Q: The target is a putative sensor protein kinase from Lactococcus lactis subsp. cremoris.

Target sequence: MNLSEIHRIVYNICKKEYLYMKRKKDTLVNLNDTIKRVIEKVQPKIPQKISFDKELNATLHIDEVILKKIIRIFLENASKTADPKSVLKIALLRQGYSIDIAVSNEGVNFIYEEKKAISKLNLSDDTLETRTTIGLSLINEYAEACGAWFFLSDNFPSGNVFHLVFNQNQEKR

Starting minibinder: MTVEEALRIAIEYYQITSEEQKEDLRKAFQRAREGKPGFIILSAPGDHDLSLLKNLIQILEER

Folding the sequences together gives this model.
């Protein structure tokens, strides 16, 4: 079994989990506490320090299981493209009319074609496969299940920022 | 605000020159108008500051 076949098998397993998760229901979730718990579980698995730079007391009505999967996926992918000695940053911000969970690194920027492939969940690109984890292939489905936007943008002066964005209406509702 | 008005503002602010990026952003704004979450991807000079974009999405969702 070649590596491409293994990735396809794992993708199909993850997709089945996604379909099961669409039946989960929302609870009141404190985002700051959830982020801290995910950091605790991810920190021993990666070489970089994770810094929770910006905290916010925000509570949303969402599926916490899906939220934790998304944050873990962001951290693991930020780790894969970053120098092992660098620091990964996670911020929870209210910006304008939205709440943004942002995970950033100082690694090599994805170019637009790679960002588009990531957002389309296309795993056939061997170059992208070496720079991302398989979990990222489900990020569209996970974000949609949370009612959230997924953004992928540049960091300054270099690196990538993975965003999960909840608008003000989700908080009020 | 209409999708085209929001798009024009975003194109100018972020200095977006790629027609593919403009069309992808239009589709995302159309989804926002329909109350559906989606993807936003940019590779443009201002894309490290997404505050305007987040505001536009919020306005479009409120209709």
């Amino acid at each position: 079994m070649n590596l491409s076949e293994i990735h396809r098998i794992v993708y199909n397993i993850c997709k089945k989990e996604y379909l099961y998760m669409k039946r989960k229901k929302d609870t009141l979730v404190n985002l700051n506490d959830t982020i801290k718990r995910v950091i605790e579980k991810v920190q021993p698995k990666i070489p970089q320090k994770i810094s929770f730079d910006k905290e916010l007391n925000a509570t949303l009505h969402i599926d916490e299981v899906i939220l934790k999967k998304i944050i873990r996926i962001f951290l693991e992918n930020a780790s894969k493209t970053a120098d092992p000695k660098s620091v990964l940053k996670i911020a929870l911000l209210r910006q304008g009319y939205s709440i943004d969970i942002a995970v950033s690194n100082e690694g090599v920027n994805f170019i637009y074609e790679e960002k588009k492939a990531i957002s389309k969940l296309n795993l056939s690109d061997d170059t992208l496969e070496t720079r991302t984890t398989i979990g990222l292939s489900l990020i569209n489905e996970y974000a949609e299940a949370c009612g959230a936007w997924f953004f992928l943008s540049d960091n300054f002066p270099s690196g990538n920022v993975f965003h999960l964005v909840f608008n003000q209406n989700q908080e009020k509702r | 605000m209409t999708v085209e008005e929001a798009l024009r503002i975003a194109i100018e602010y972020y200095q977006i020159t790629s027609e593919e990026q403009k069309e992808d952003l239009r589709k995302a704004f159309q989804r926002a108008r329909e109350g559906k979450p989606g993807f936003i991807i940019l590779s443009a000079p201002g894309d490290h500051d997404l505050s305007l974009l987040k505001n536009l999405i919020q306005i479009l969702e409120e209709r």

A: All structures and binding effects described here are computed predictions rather than measurements.

Q: Claim: the D24W+I41D mutant binds better than the starting design, our first reference. Agree or disagree?

A: Disagree; it is predicted to bind far worse. In the reference, binder D24 hydrogen-bonds to target Y112 and forms a salt bridge with K116, while I41, on the binder's strand, rests against target Y112 and K115. The mutant has no reliable pose. Losing a charge pair and putting a carboxylate in a packed site could both hurt.

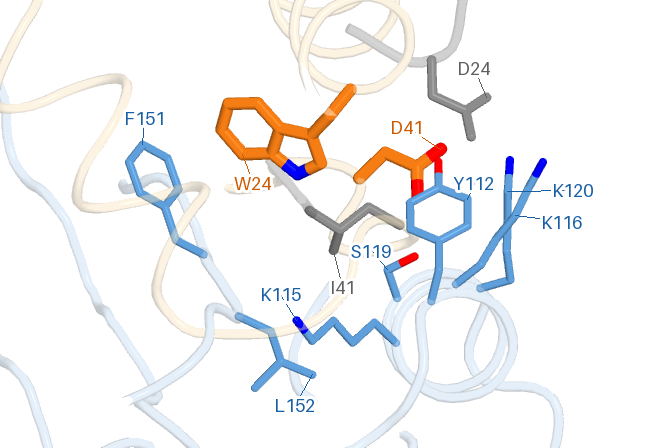
D24W+I41D overlaid on the reference pose near target Y112, K115 and K116, with old side chains gray, new ones orange and target residues blue. These views use one predicted model apiece and draw its polar contacts as dashes; a bond that most other predictions lack is treated as absent in the text.

Q: How would I41R+L50G change the interaction with the target?

A: It is predicted to weaken it. Binder I41 becomes a positive residue beside target K115, and L50 in helix 3 loses the side chain that meets target F151 and H163. Repulsion and lost packing are plausible causes, though the mutant cannot be placed with confidence.

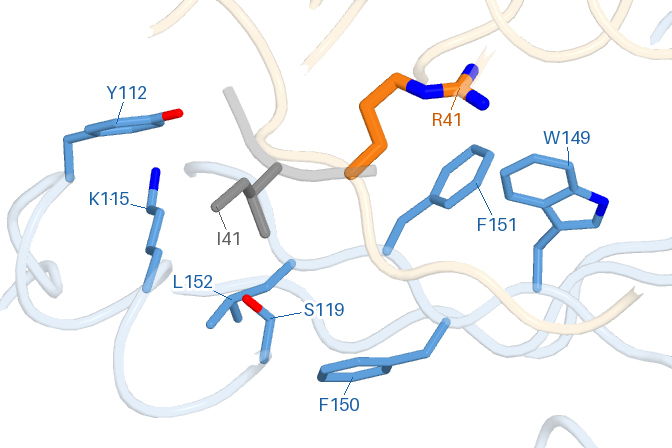
I41R overlaid on the reference pose, with target Y112, K115 and F150.

Q: Tell me whether A32W+L42W binds better or worse than the reference.

A: Far worse, by prediction. Binder A32 in helix 2 sits against target W149, and L42 on the strand uses its backbone to hydrogen-bond to target K115. Two tryptophans may be too bulky here, but there is no trustworthy pose to confirm it.

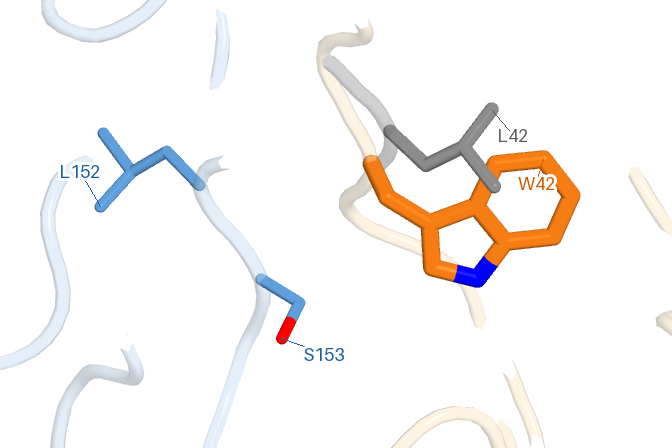
L42W beside target L152 and S153.

Q: Claim: I40E+E61S improves on the reference. Agree or disagree?

A: Disagree; modelled binding is worse. Binder I40 pairs its backbone with target F150 and L152 and lays its side chain on W149 and F151. Binder E61 in helix 3 hydrogen-bonds to target W149 and N167. The new pose is uncertain, but glutamate probably suits the aromatic surface poorly, and serine may be too short to keep E61's bonds.

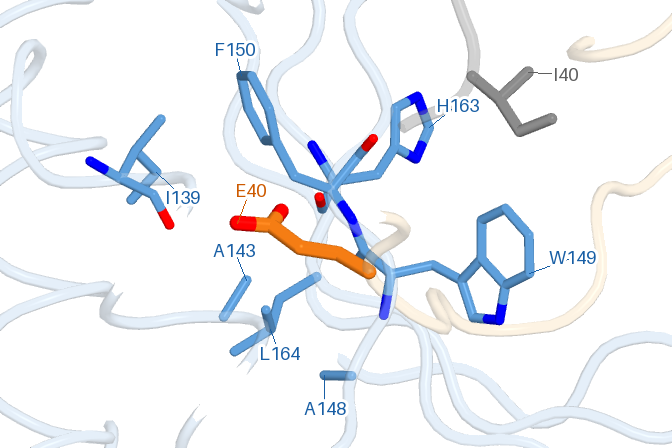
I40E superimposed on the reference pose near target W149 and F150.

Q: What would F39I+I40R do to the interaction?

A: It is expected to weaken it. On the binder's strand, F39 touches target S119, N140 and F150, while I40 covers target W149 and F151. No dependable pose emerges. Both charged replacements of I40 appear in weaker mutants, suggesting a need for a hydrophobic residue, although neither is tested alone.

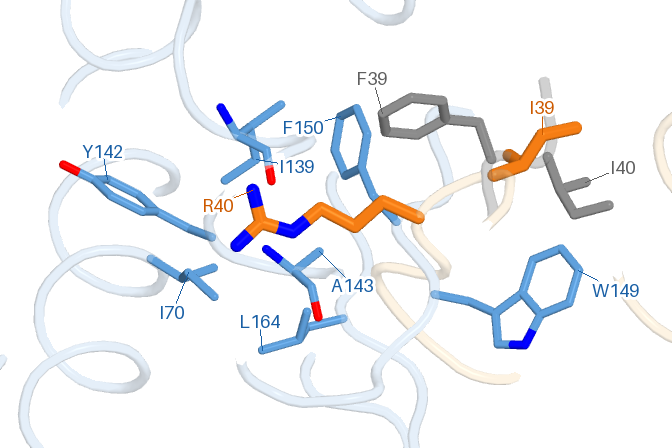
F39I+I40R laid over the reference pose, with target I139, W149 and F150.

Q: Does Q21Y+A32Y leave binding better or worse?

A: Worse, in the prediction. Both positions lie in binder helix 2, with Q21 against target Y112 and A32 against target W149. Aromatic rings can stack, but only if they have room. Crowding is one possible explanation, since the mutant finds no convincing placement.

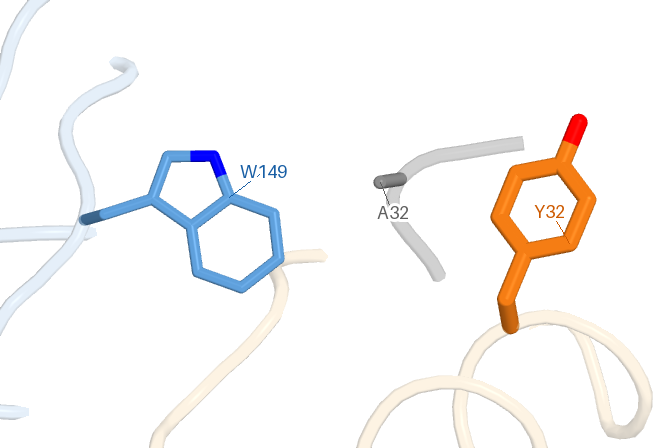
A32Y overlaid on the reference pose beside target W149.

Q: Claim: G38N makes a better binder. Agree or disagree?

A: Disagree; computed binding is worse. Binder G38, in the loop before the strand, makes a backbone hydrogen bond with target F150. The mutant's contacts are unresolved. Glycine's flexibility and lack of a side chain may let the two backbones approach closely.

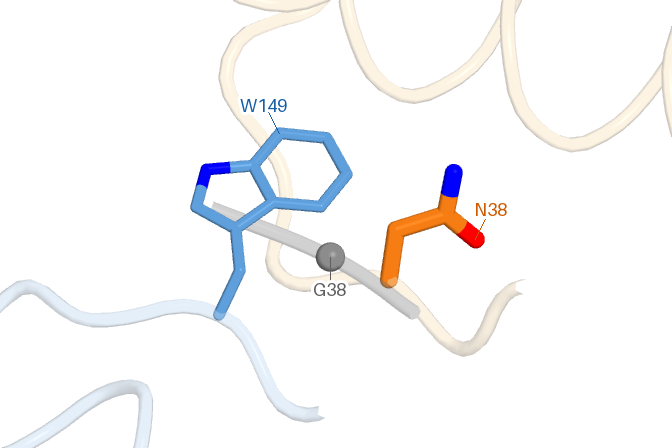
G38N next to target W149.

Q: How would K36W+S43Y affect the interaction?

A: It is predicted to weaken it greatly. These binder loop residues flank the strand: K36 only grazes target W149, whereas S43 contacts target Y112 and hydrogen-bonds to K115. Tyrosine may not fit where serine does, but with two substitutions and no reliable pose, the cause stays open.

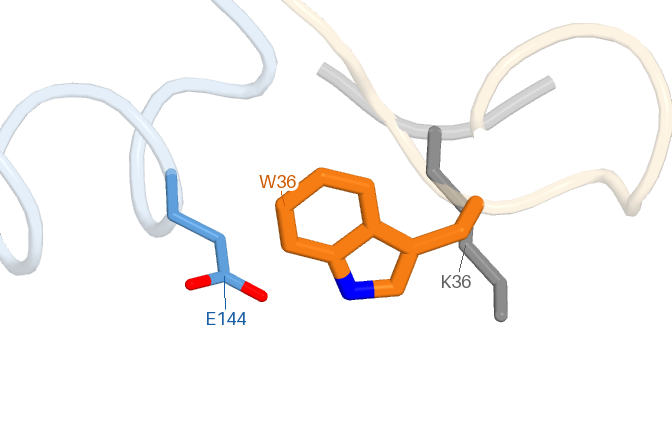
K36W superimposed on the reference pose near target E144.

Q: Tell me whether D47A binds better or worse than the reference.

A: Better, by prediction, so it becomes the reference. Binder loop residue D47 holds a negative charge close to target D154. Alanine keeps the contact without the charge, which probably relieves repulsion. Elsewhere, binder R31 gains a salt bridge with target E144, while binder K54 stops packing against target D100.

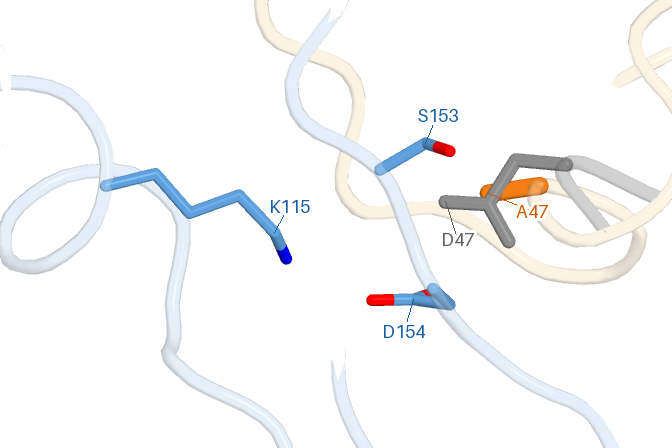
D47A with target K115, S153 and D154.

Q: Claim: adding A28E+A32V beats the D47A reference. Agree or disagree?

A: Disagree; predicted binding is far worse. Both alanines in binder helix 2 lie against target W149, and their replacement leaves no credible pose. Small methyl groups seem to suit that ring, where a charged or branched side chain could push the helix away.

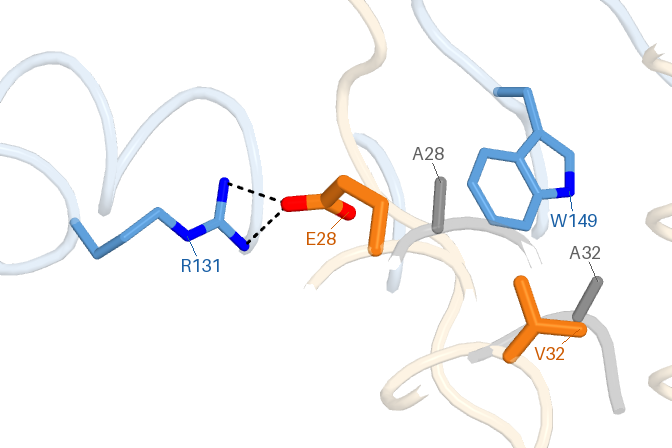
A28E+A32V with target R131 and W149.

Q: How would F39K+A44G change the interaction?

A: It is predicted to strengthen it, and both substitutions join D47A in the reference. On the binder's strand, K39 keeps phenylalanine's contacts with target N140 and F150, presumably through its long aliphatic stem. Binder loop position 44 only brushes target D154 before and after, and binder E20 loses its packing against target Y112. These contacts don't explain the gain.

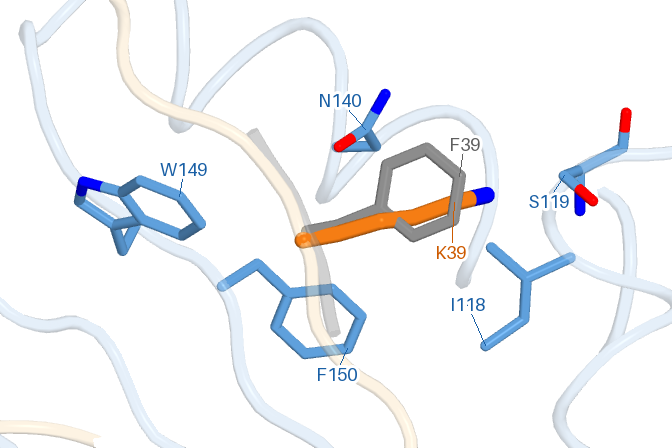
F39K near target S119, N140 and F150.

Q: Is binding better or worse with G38I+S51Q?

A: Far worse, as modelled. Binder I38 keeps the backbone bond to target F150 and adds packing against W149 and F151, while position 51 in helix 3 remains marginal to target Q95. However, binder A28 and A32 lose target W149, and binder P37 loses target A148. Isoleucine may displace its neighbours, which would fit the preference for glycine suggested by G38N.

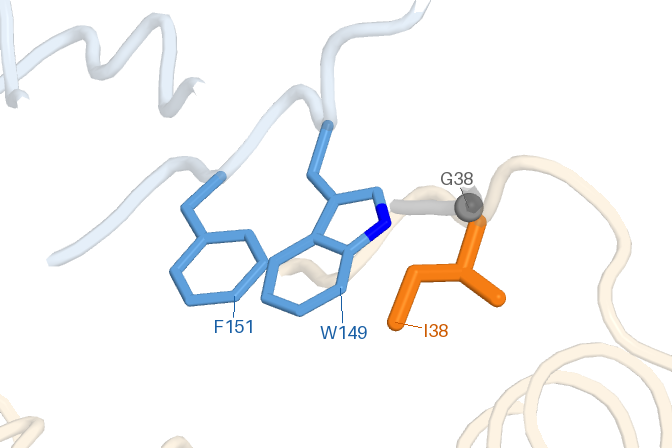
G38I beside target W149 and F151.

Q: Claim: K39R+I57Y binds better than the reference. Agree or disagree?

A: Disagree; it is expected to bind far worse. Binder K39 contacts target N140 and F150, and I57 in helix 3 fits against target W149 and F151. Arginine keeps the charge with a broader tip, while tyrosine adds a large, rigid ring. Either could disturb the fit, and the pose is too uncertain to say which.

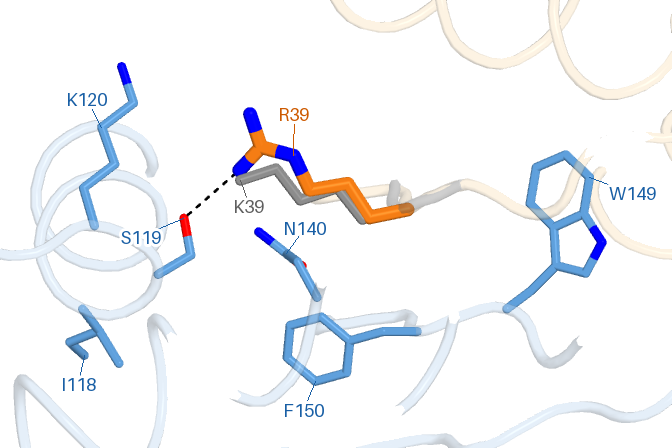
K39R near target S119, N140 and F150.

Q: What would E61D do to the interaction?

A: It likely wouldn't change it; predicted binding is about equal, so the reference keeps E61. In binder helix 3, glutamate hydrogen-bonds to target W149, whereas the shorter aspartate forms a salt bridge with target R173. One polar contact appears to compensate for the other.

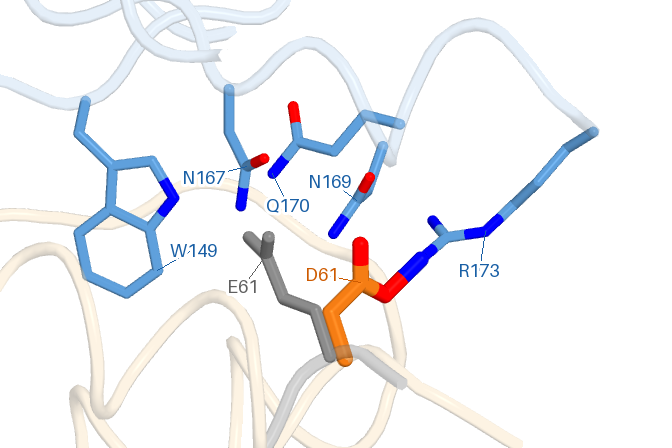
E61D with target W149, N167 and R173.

Q: Tell me whether R31A+I57S leaves binding better or worse.

A: Far worse, according to the prediction. R31A removes the charge that links binder helix 2 to target E144, and I57S puts a small polar group where isoleucine covers target W149 and F151. No firm pose results, and either loss could contribute.

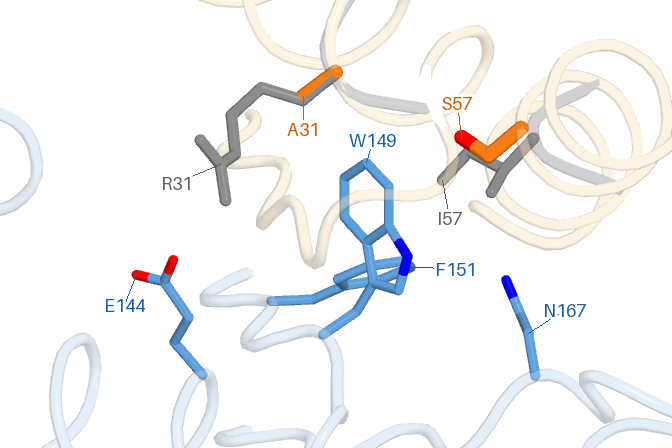
R31A+I57S overlaid on the reference pose, with target E144, W149 and F151.

Q: Claim: I41H+S43A is a better binder than the reference. Agree or disagree?

A: Disagree; computed binding is far worse. Binder I41 lies against target Y112, K115 and K116, and binder S43 touches Y112 and hydrogen-bonds to K115. Histidine is more polar than isoleucine, and alanine lacks serine's hydroxyl. Both might loosen this patch, although the mutant's placement is unreliable.

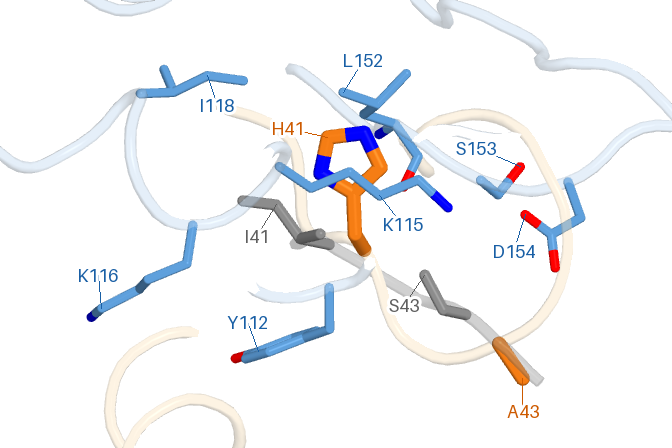
I41H+S43A laid over the reference pose near target Y112, K115 and K116.

Q: How would I41F+I57L change the interaction?

A: It is predicted to strengthen it, making this the reference. Binder F41 retains target Y112, K115 and K116 and also reaches S119, F150 and L152, while binder L57 keeps target W149 and F151. Binder S51 gains hydrogen bonds to target Q95, and binder K54 shifts its packing from target F151 to D100. The nonpolar ring plausibly fills the space between the target's helix and strand, but its effect cannot be separated from that of I57L.

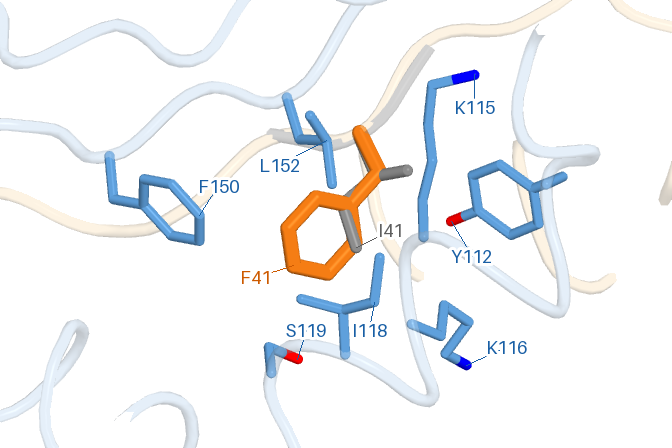
I41F among target Y112, K115, K116, S119, F150 and L152.

Q: Which design ranks best overall?

A: The one carrying F39K+I41F+A44G+D47A+I57L. It is predicted to bind far better than the start, with a confidently modelled interface.

Its sequence: MTVEEALRIAIEYYQITSEEQKEDLRKAFQRAREGKPGKIFLSGPGAHDLSLLKNLLQILEER

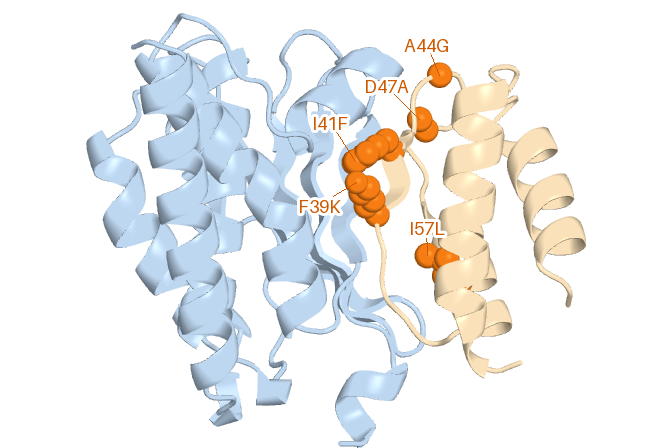
The final complex, with the target pale blue, the binder pale orange and side chains that differ from the start as orange spheres.

Q: What does this target want from a binder?

A: The predictions favor a binder strand that pairs with target F150 and L152, using the backbone of positions 38, 40 and 42. They favor glycine at 38 and hydrophobic side chains at 40 and 41, with isoleucine and phenylalanine in the best design. Around target W149 and F151, they favor small alanines at binder 28 and 32 and aliphatic residues at 50 and 57.

Around that core, the favored design matches charges: binder E20 and D24 with target K116, binder R31 with target E144, and binder K54 with target D100. Binder S43 offers a small hydrogen-bonding group to target K115. Lysine is accommodated at binder 39, and either acidic residue serves at 61.

In the binder, the predictions argue against negative charge at 47, charged or polar residues at 40 and 41, extra bulk at 28, 32 and 38, and serine or tyrosine at 57. The lessons at 38, 47 and 61 have support from single substitutions; the others rest on paired substitutions or modelled contacts and are less certain.